# Editing a nanobody against a PTS transporter subunit IIA

The target is the PTS lactose/cellobiose transporter subunit IIA from Bacillota.

Target sequence: MQKNMEHTLNLTMTMILKIGSARSMIAAALAEIAAYRYEAAREKLRQAETELLTAQRLQVRRLIENAKAQRFVHSTLFMNAQSALVNVMGELQMTENLIGAFERWEPEAA

Starting nanobody (VHH), numbered sequentially along the chain: QVKLEESGGGLVQAGGSLRLSCAASGRTFSDIAFGWFRQTPGKERELVAAIRWGGTVLHYADSVKGRFTISRDNAKSTVYLQMNSLKPEDTAVYYCAALDMDTYEMYWGPGTQVTVSS

Computed backbone of the complex, before any changes:
């Protein structure tokens, strides 16, 4: 019973921290792009994507649980986490696009 | 099990500084994050800052950016929150928390009171 109330906080906290981890991995990918290490950058972006997919799954689980309980409890923490998820997914896409642009500028080597 | 114990809270005047400490003991961590939360009566807990065991900062609340710094000391198994330019609205009970990033288990300290007077 007490675990149900703490369960909601745990899901939201995990979501926020997974998003933060993804942002760190995207920053590392940008550093790899600046060093012309595009495969290393892609690997960092795959790791970031895994973290974001986990965060998205936790968002969906939280929404399903709220609907099943027929409770609409306002949570600033959860609302902020949802906004952050959208923003960081956009950062991932922009960074993927940057890799593609930078690779085109270098001649294909034999 | 992870056991957390906060220290460093107290009374300080607005504009002052405090440094909170959270000593962690228990099992060895493989992929864990530490966070500082705060709570005032009648409100939900707010995540203030979080750091991954490897030292990567994962989060700062907008209300504390530029004023608070989370850090860690691997040798002491301790997480810190340096709070500068304190305001009365920073008054709260501050809780240290640890989250296993793989299992989603969460561990809480008992909390420490921070009071910022005008």
């Amino acid at each position: 019973m007490q675990k149900n109330m703490e369960h909601t906080l745990n899901l939201t906290m995990t979501m926020i921290l997974k998003i933060g981890s993804a942002r760190s991995m995207i920053a590392a990918a940008l550093a790899e792009i600046a060093a012309y290490r595009y495969e290393a950058a892609r690997e960092k972006l795959r790791q970031a994507e895994t973290e974001l997919l986990t965060a998205q799954r936790l968002q969906v689980r939280r929404l399903i649980e709220n609907a099943k309980a027929q409770r609409f409890v306002h949570s600033t923490l959860f609302m902020n986490a949802q906004s952050a998820l959208v923003n960081v997914m956009g950062e991932l896409q922009m960074t993927e696009n940057l890799i593609g642009a930078f690779e085109r500028w270098e001649p294909e080597a034999a | 099990q992870v056991k957390l114990e906060e220290s460093g809270g107290g009374l300080v005047q607005a504009g002052g500084s405090l440094r909170l400490s959270c000593a962690a003991s228990g099992r060895t961590f493989s992929d864990i994050a530490f966070g500082w939360f705060r709570q005032t009566p009648g409100k939900e807990r707010e995540l203030v800052a979080a750091i991954r065991w490897g030292g990567t900062v994962l989060h700062y609340a907008d209300s504390v950016k530029g004023r608070f710094t989370i850090s860690r000391d691997n040798a002491k198994s301790t997480v810190y929150l340096q709070m500068n330019s304190l305001k009365p609205e920073d008054t709260a009970v501050y809780y240290c928390a640890a989250l296993d990033m793989d299992t989603y288990e969460m561990y809480w300290g008992p909390g420490t009171q921070v009071t910022v007077s005008s």

Every structure and outcome below is a computer prediction, and none has been measured in the laboratory.

## 1. L58F, L99T and M101Y

The mutant carrying L58F, L99T and M101Y is computed to be unfavorable relative to the template, the best design so far, which here is the starting nanobody. In the template, all three binder residues touch L17 on a target helix. L58, in CDR2, also reaches target S21, while in CDR3, L99 meets target T14 and M101 makes a backbone hydrogen bond to target K18. The mutant has no reliably predicted placement, so its contacts are unknown, but adding polarity and two rings may disrupt the fit around that exposed leucine.

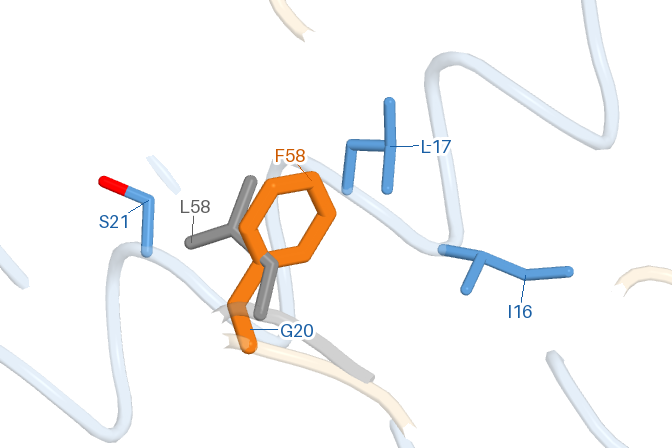
L58F, laid onto the template's pose, near target I16, L17, G20 and S21, with the old side chain gray, the new one orange and target residues blue. Throughout, dashed lines are the polar contacts of just the one model drawn; the text follows the consensus of the predictions, so the two can differ.

## 2. R52L and L58M

Pairing R52L with L58M in CDR2 is computed to be unfavorable. Binder R52 hydrogen-bonds to target S21, which a leucine side chain cannot do, and methionine replaces the branched L58 with a more flexible chain. The lost bond is a plausible cause, though the mutant's position is too uncertain to tell.

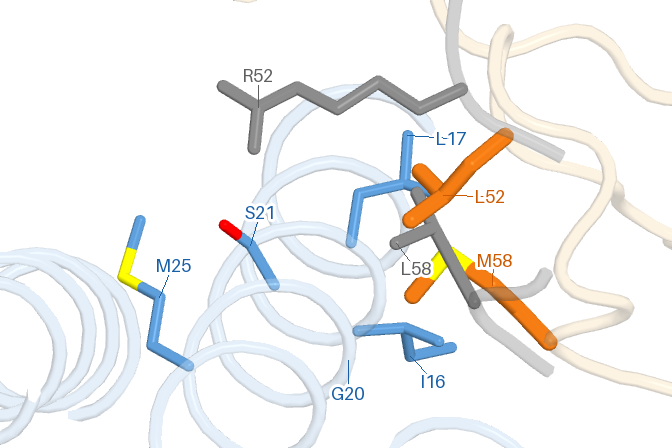
R52L and L58M beside target L17, G20, S21 and M25.

## 3. R52M and T56Y

R52M with T56Y is also computed to be unfavorable, and yields no dependable complex. Methionine keeps much of arginine's reach but lacks its charge and its hydrogen-bond donors for target S21. Tyrosine adds a large ring in CDR2, where T56 only grazes target S24. Either edit could be responsible.

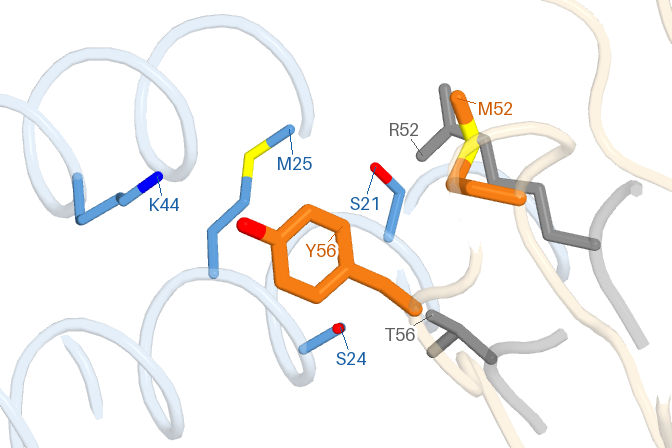
R52M and T56Y with target S21, S24, M25 and K44.

## 4. G35D and L99I

The combination of G35D and L99I is computed to be unfavorable. Binder G35, in CDR1, makes no lasting contact with the target, and aspartate may bring an unpaired charge close to a largely nonpolar interface. Isoleucine shifts the branch point of the side chain that lies against target T14 and L17. No trustworthy model emerges to separate these effects.

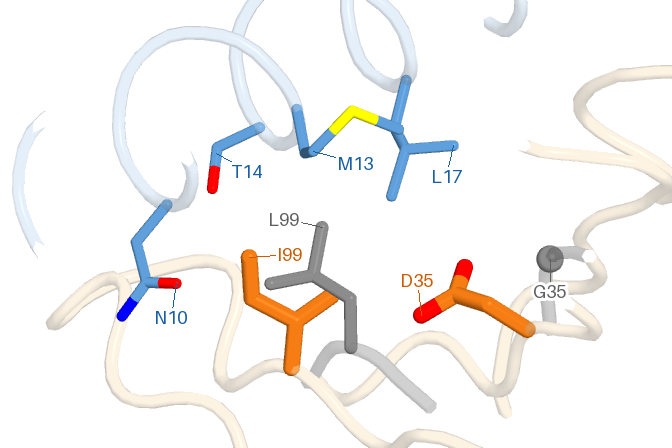
G35D and L99I near target N10, M13, T14 and L17.

## 5. G35I and L99F

Editing the same positions to G35I and L99F is computed to be unfavorable too. Both new side chains are hydrophobic, as suits the surface around target L17, but both are larger than those they replace. Crowding is a reasonable inference, although the mutant cannot be placed with any certainty.

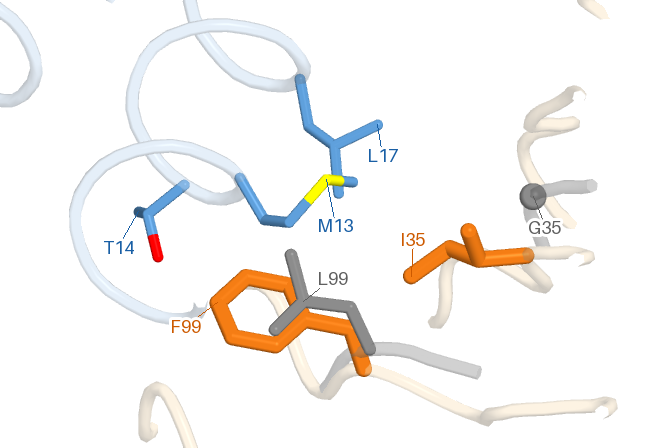
G35I and L99F near target M13, T14 and L17.

## 6. G35P, T56H and L58F

Together, G35P, T56H and L58F are computed to be neutral. Binder P35 reaches target L17, a contact glycine did not make. In CDR2, F58 gives up leucine's contacts with target L17 and S21 and only brushes target S24, while H56 has no persistent partner. The gain and the losses may cancel, and the starting nanobody remains the template.

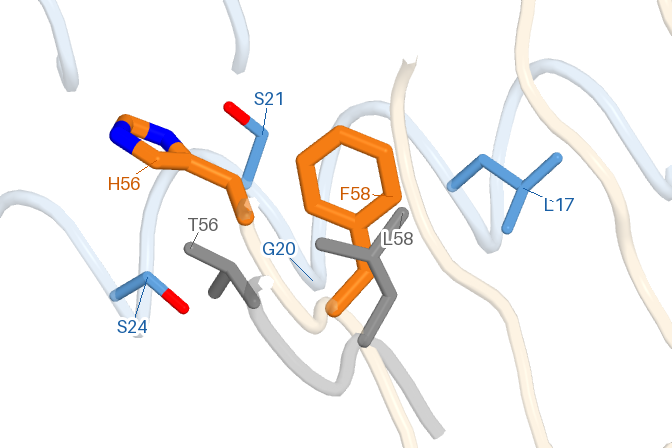
T56H and L58F with target L17, G20, S21 and S24.

## 7. R52H and M106A

The mutant with R52H and M106A is computed to be unfavorable. Histidine can form hydrogen bonds, but it may be too short to reach target S21 as arginine does. Alanine removes most of the CDR3 side chain that rests against target N10 and M13. With the complex unresolved, neither edit can be singled out.

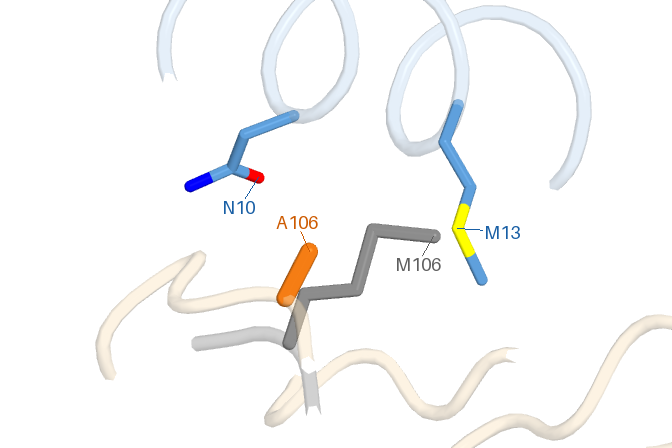
M106A beside target N10 and M13.

## 8. A50S, L58I and L99M

A50S, L58I and L99M are jointly computed to be unfavorable. All three binder positions border target L17, with A50 in CDR2 at the very edge of contact. The edits are chemically modest, adding a hydroxyl and reshaping two hydrophobic side chains. The template's contacts do not explain why the prediction no longer settles on an arrangement.

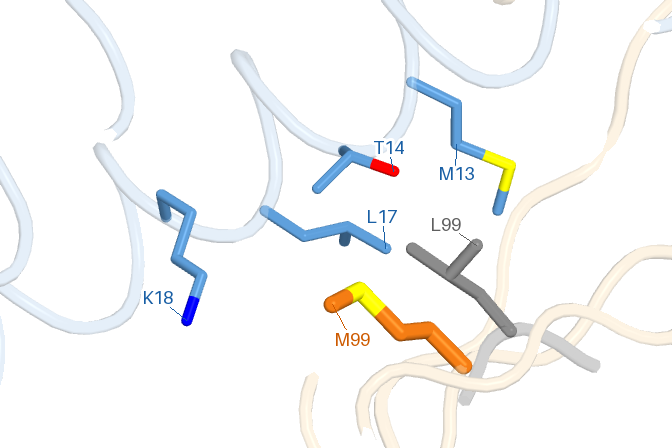
L99M near target M13, T14, L17 and K18.

## 9. Y104L and M106Y

Within CDR3, Y104L plus M106Y is computed to be unfavorable. Binder Y104 spans the target's T14 and L58, a distance the shorter leucine may not cover. Tyrosine at 106 puts a rigid ring where flexible methionine meets target N10 and M13. The mutant's orientation is uncertain, so a poor match in shape remains a conjecture.

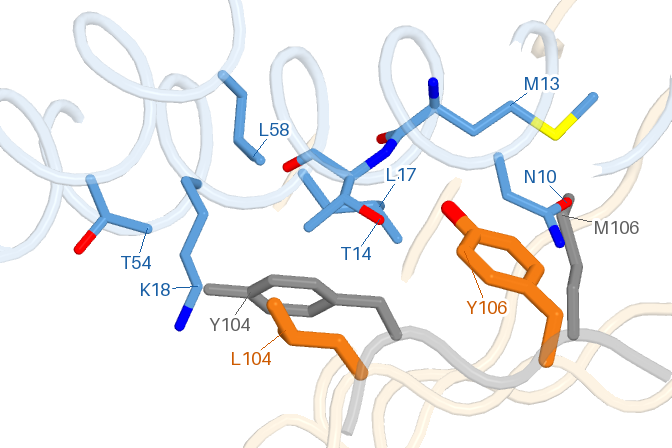
Y104L and M106Y with target N10, M13, T14, L17 and L58.

## 10. L99V and M106A

L99V combined with M106A is computed to be favorable. Although smaller than leucine, binder V99 keeps the contacts with target T14 and L17 and adds target M13. A106 lets go of target M13 but still touches target N10.

Elsewhere on the binder, A97 now meets target M13 while L47 loses it, R45 lies against target L9, and E44 hydrogen-bonds to the backbone of target T76. A slimmer CDR3 may let the framework settle differently against the helix. Both edits pass into the new template.

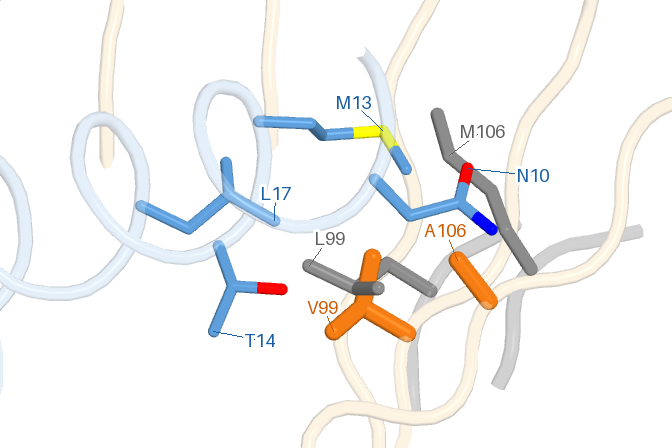
L99V and M106A against target N10, M13, T14 and L17.

## 11. T56G, V57T and A106M

Adding T56G, V57T and A106M is computed to be strongly unfavorable. The template's contacts say little about so large a loss: binder T56 only skims target S24, V57 in CDR2 has no regular partner, and A106 touches target N10. Greater loop flexibility, a new hydroxyl and the restored methionine arrive together, and no credible complex is available to distinguish them.

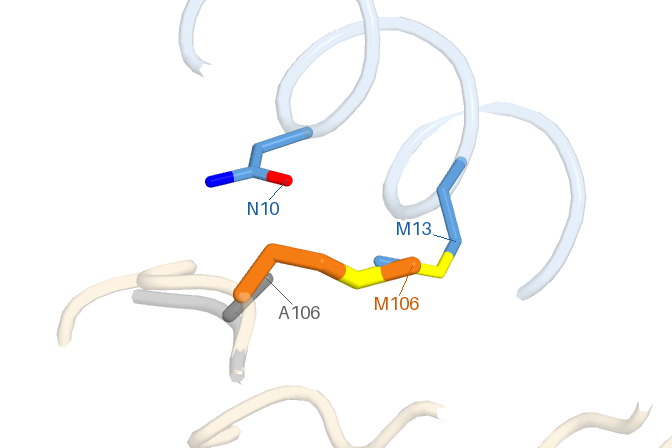
A106M, laid onto the template's pose, beside target N10 and M13.

## 12. W53L, V57T and V99L

The set W53L, V57T and V99L is computed to be unfavorable, with no well-defined placement. Of the residues replaced, only binder V99 consistently touches the target, at M13, T14 and L17. Returning to the longer leucine may disturb that fit, though the two CDR2 edits could also act by reshaping their loop.

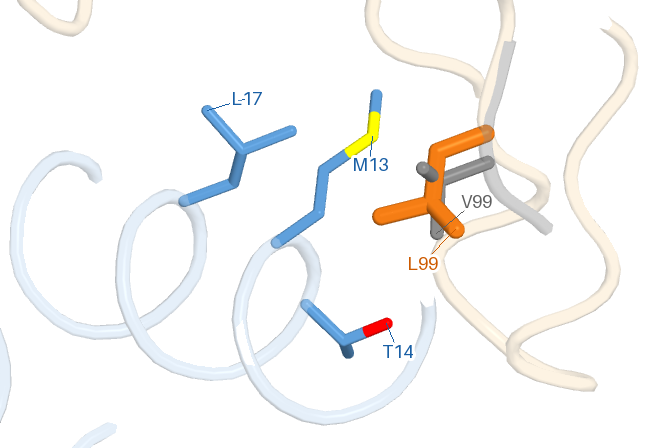
V99L near target M13, T14 and L17.

## 13. T56G and V99L

With T56G and V99L, the result is computed to be unfavorable. Binder L99 touches target M13 and T14 but loses target L17, which binder A50 picks up, and G56 makes no lasting contact. The contacts that binder E44, R45 and A97 gained in mutant 10 all disappear. This suggests that valine at 99 supports the template's seating, although T56G prevents a clean comparison.

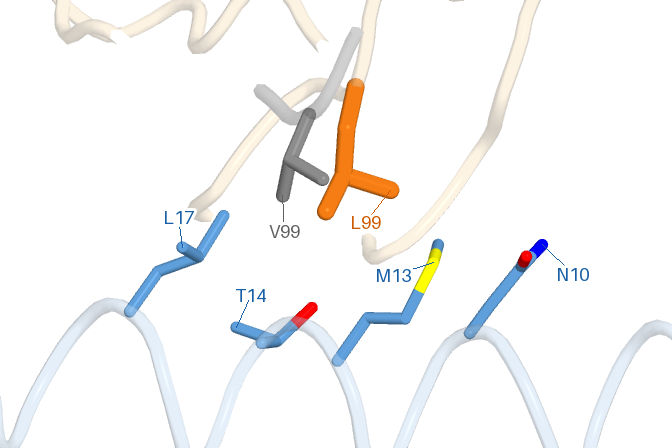
V99L against target N10, M13, T14 and L17.

## 14. W53L, V57T and L58E

The CDR2 edits W53L, V57T and L58E are computed to be strongly favorable. The nanobody shifts on the target. Binder L58 had touched target L17, G20 and S21, whereas E58 has no stable partner. T57 now lies against target G20 and hydrogen-bonds to target S21, using a hydroxyl that valine lacks. Position 53 stays out of contact.

In the framework, R45 gains a salt bridge to target E6, and L47 trades target I16 for target M13 and L77. The binder's E44 hydrogen bond and A97 contact are lost.

Glutamate may prefer solvent, freeing the helix surface for T57. Mutants 11 and 12 also contain V57T, so that edit alone does not ensure a gain. All three edits are carried into the template.

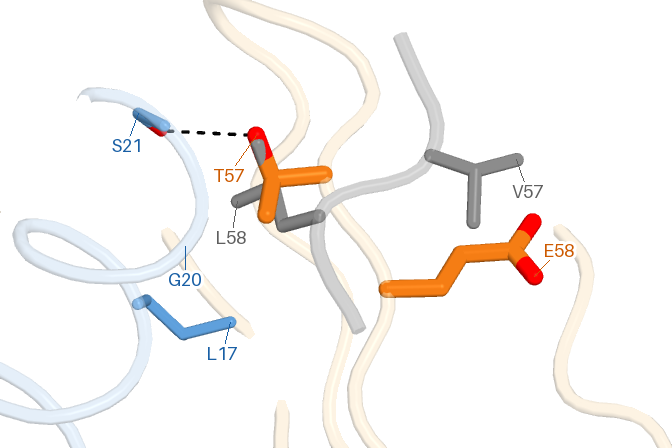
V57T and L58E with target L17, G20 and S21.

## 15. G35A and V99M

G35A together with V99M is computed to be strongly unfavorable. In the shifted template, binder V99 rests against target M13 and G35 lies just within reach of it. Enlarging both may overfill the space around this methionine, though the mutant gives no reliable structure in which to check.

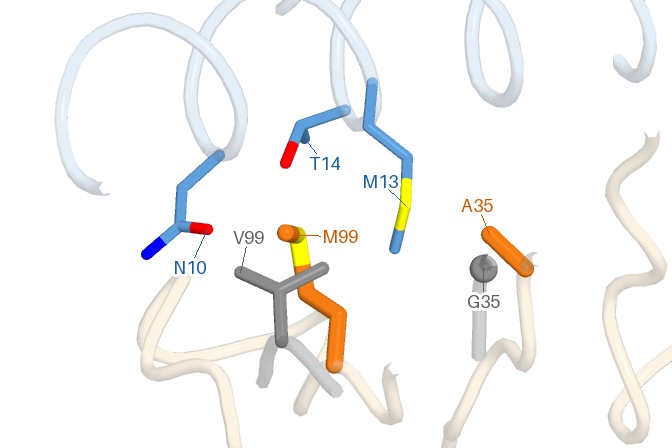
G35A and V99M near target N10, M13 and T14.

## 16. A50K, R52F and Y104R

The mutant bearing A50K, R52F and Y104R is computed to be strongly unfavorable, and its placement is unresolved. Lysine brings length and charge to where binder A50 meets the hydrophobic target residues M13 and L17. Phenylalanine cannot reproduce R52's hydrogen bond to target S21 or the salt bridge it makes with target E51 in this template, although it removes a positive charge near target K18. Arginine at 104 replaces the ring covering the target's T14 and L58. Any of these could contribute.

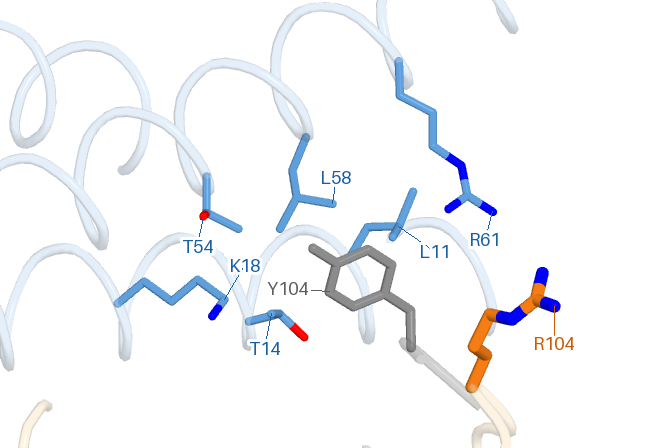
Y104R, laid onto the template's pose, among target L11, T14, K18, T54, L58 and R61.

## 17. G35L and A50G

Combining G35L with A50G is computed to be strongly unfavorable. Glycine removes the binder methyl group that touches target M13 and L17, while leucine adds bulk at position 35, close to target M13. The added volume may not substitute for what is removed, but the predicted complex is too uncertain to show this.

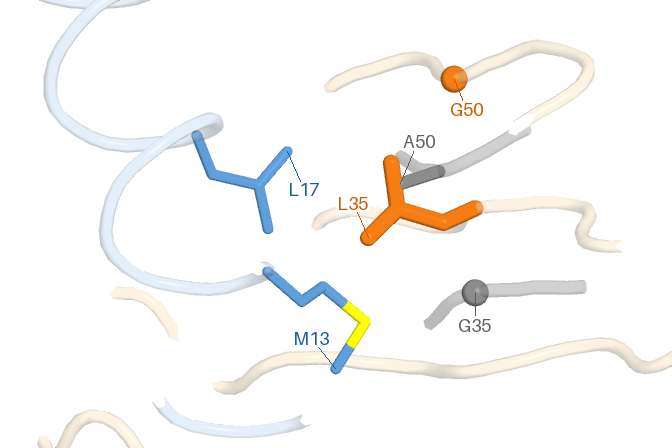
G35L and A50G beside target M13 and L17.

## 18. T57V and M101L

For T57V with M101L, the effect is computed to be strongly unfavorable. Valine is about the size of threonine but cannot make its side-chain hydrogen bond to target S21. Leucine shortens the binder side chain that meets target T14 and K18, and might also disturb M101's backbone hydrogen bond to that lysine. The mutant has no convincing placement, and the two edits cannot be judged separately.

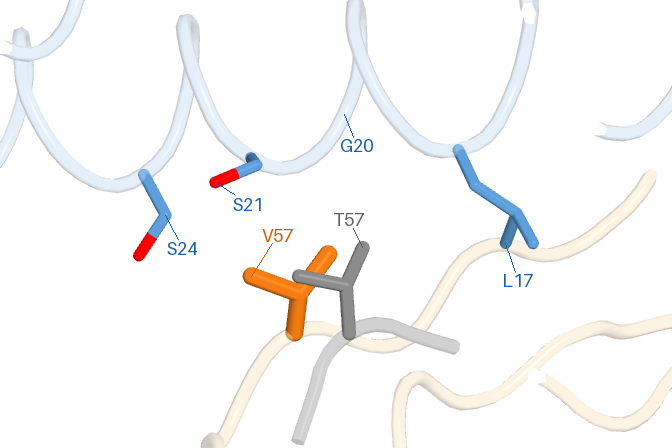
T57V near target L17, G20, S21 and S24.

## 19. T56G and A106M

The pair T56G and A106M is computed to be favorable. Position 56 has no consistent contact before or after, while binder M106 keeps target N10 and extends to target L9. Nearby, binder M101 gains target L17 and Y104 forms a backbone hydrogen bond to target N10. Binder R45 loses target L9, and L47 and A50 lose target M13.

Both edits appear in the strongly unfavorable mutant 11, which differs from this one only in lacking W53L and L58E. Their value therefore seems to depend on the rest of CDR2, perhaps through the shifted seating. Both are kept.

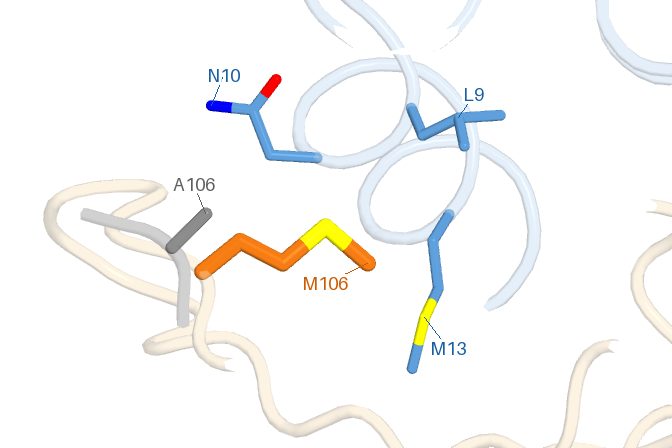
A106M against target L9, N10 and M13.

## The resulting design

Mutant 19 is the best design overall. It is computed to be strongly favorable relative to the start, and its interface is predicted with confidence. It carries W53L, T56G, V57T, L58E and L99V, with position 106 back at methionine.

Final sequence: QVKLEESGGGLVQAGGSLRLSCAASGRTFSDIAFGWFRQTPGKERELVAAIRLGGGTEHYADSVKGRFTISRDNAKSTVYLQMNSLKPEDTAVYYCAAVDMDTYEMYWGPGTQVTVSS

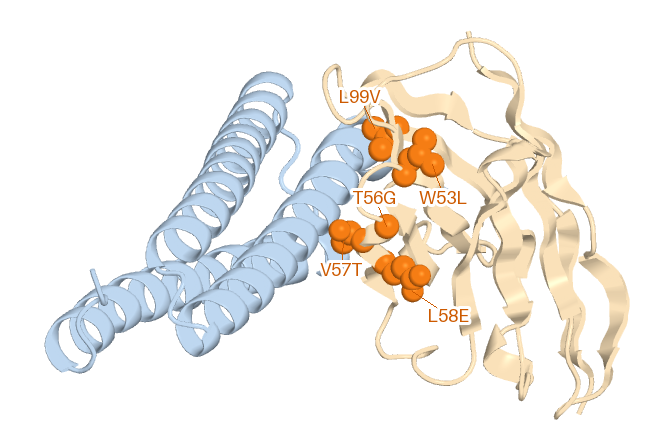
The whole final complex, with the target pale blue, the binder pale orange and the side chains that differ from the start as orange spheres.

## What the target wants from a binder

The predictions favor nonpolar cover along the target helix bearing L9, M13, T14 and L17. The binder supplies it with small side chains at A50 and V99, flexible methionines at 101 and 106, and aromatic rings at framework positions F37 and W108. Binder Y104 extends the cover to the target's L11 and L58, while binder H59 and L47 meet target I16 and L77, respectively.

Around this strip, the predictions favor polar partners: binder R52 for target S21 and E51, T57 for target S21, and R45 for target E6. They also favor a CDR2 containing L53, G56 and E58, although none of these makes steady contact.

The changes to avoid, by the same predictions, are replacing R52, removing the hydroxyl of T57 or the ring of Y104, and putting anything larger than valine at 99. Added bulk or charge at 35 and 50 also looks risky, with proline at 35 tolerated in one combination. Because every mutant carries several edits, these preferences are inferences that may hold only in their own sequence context.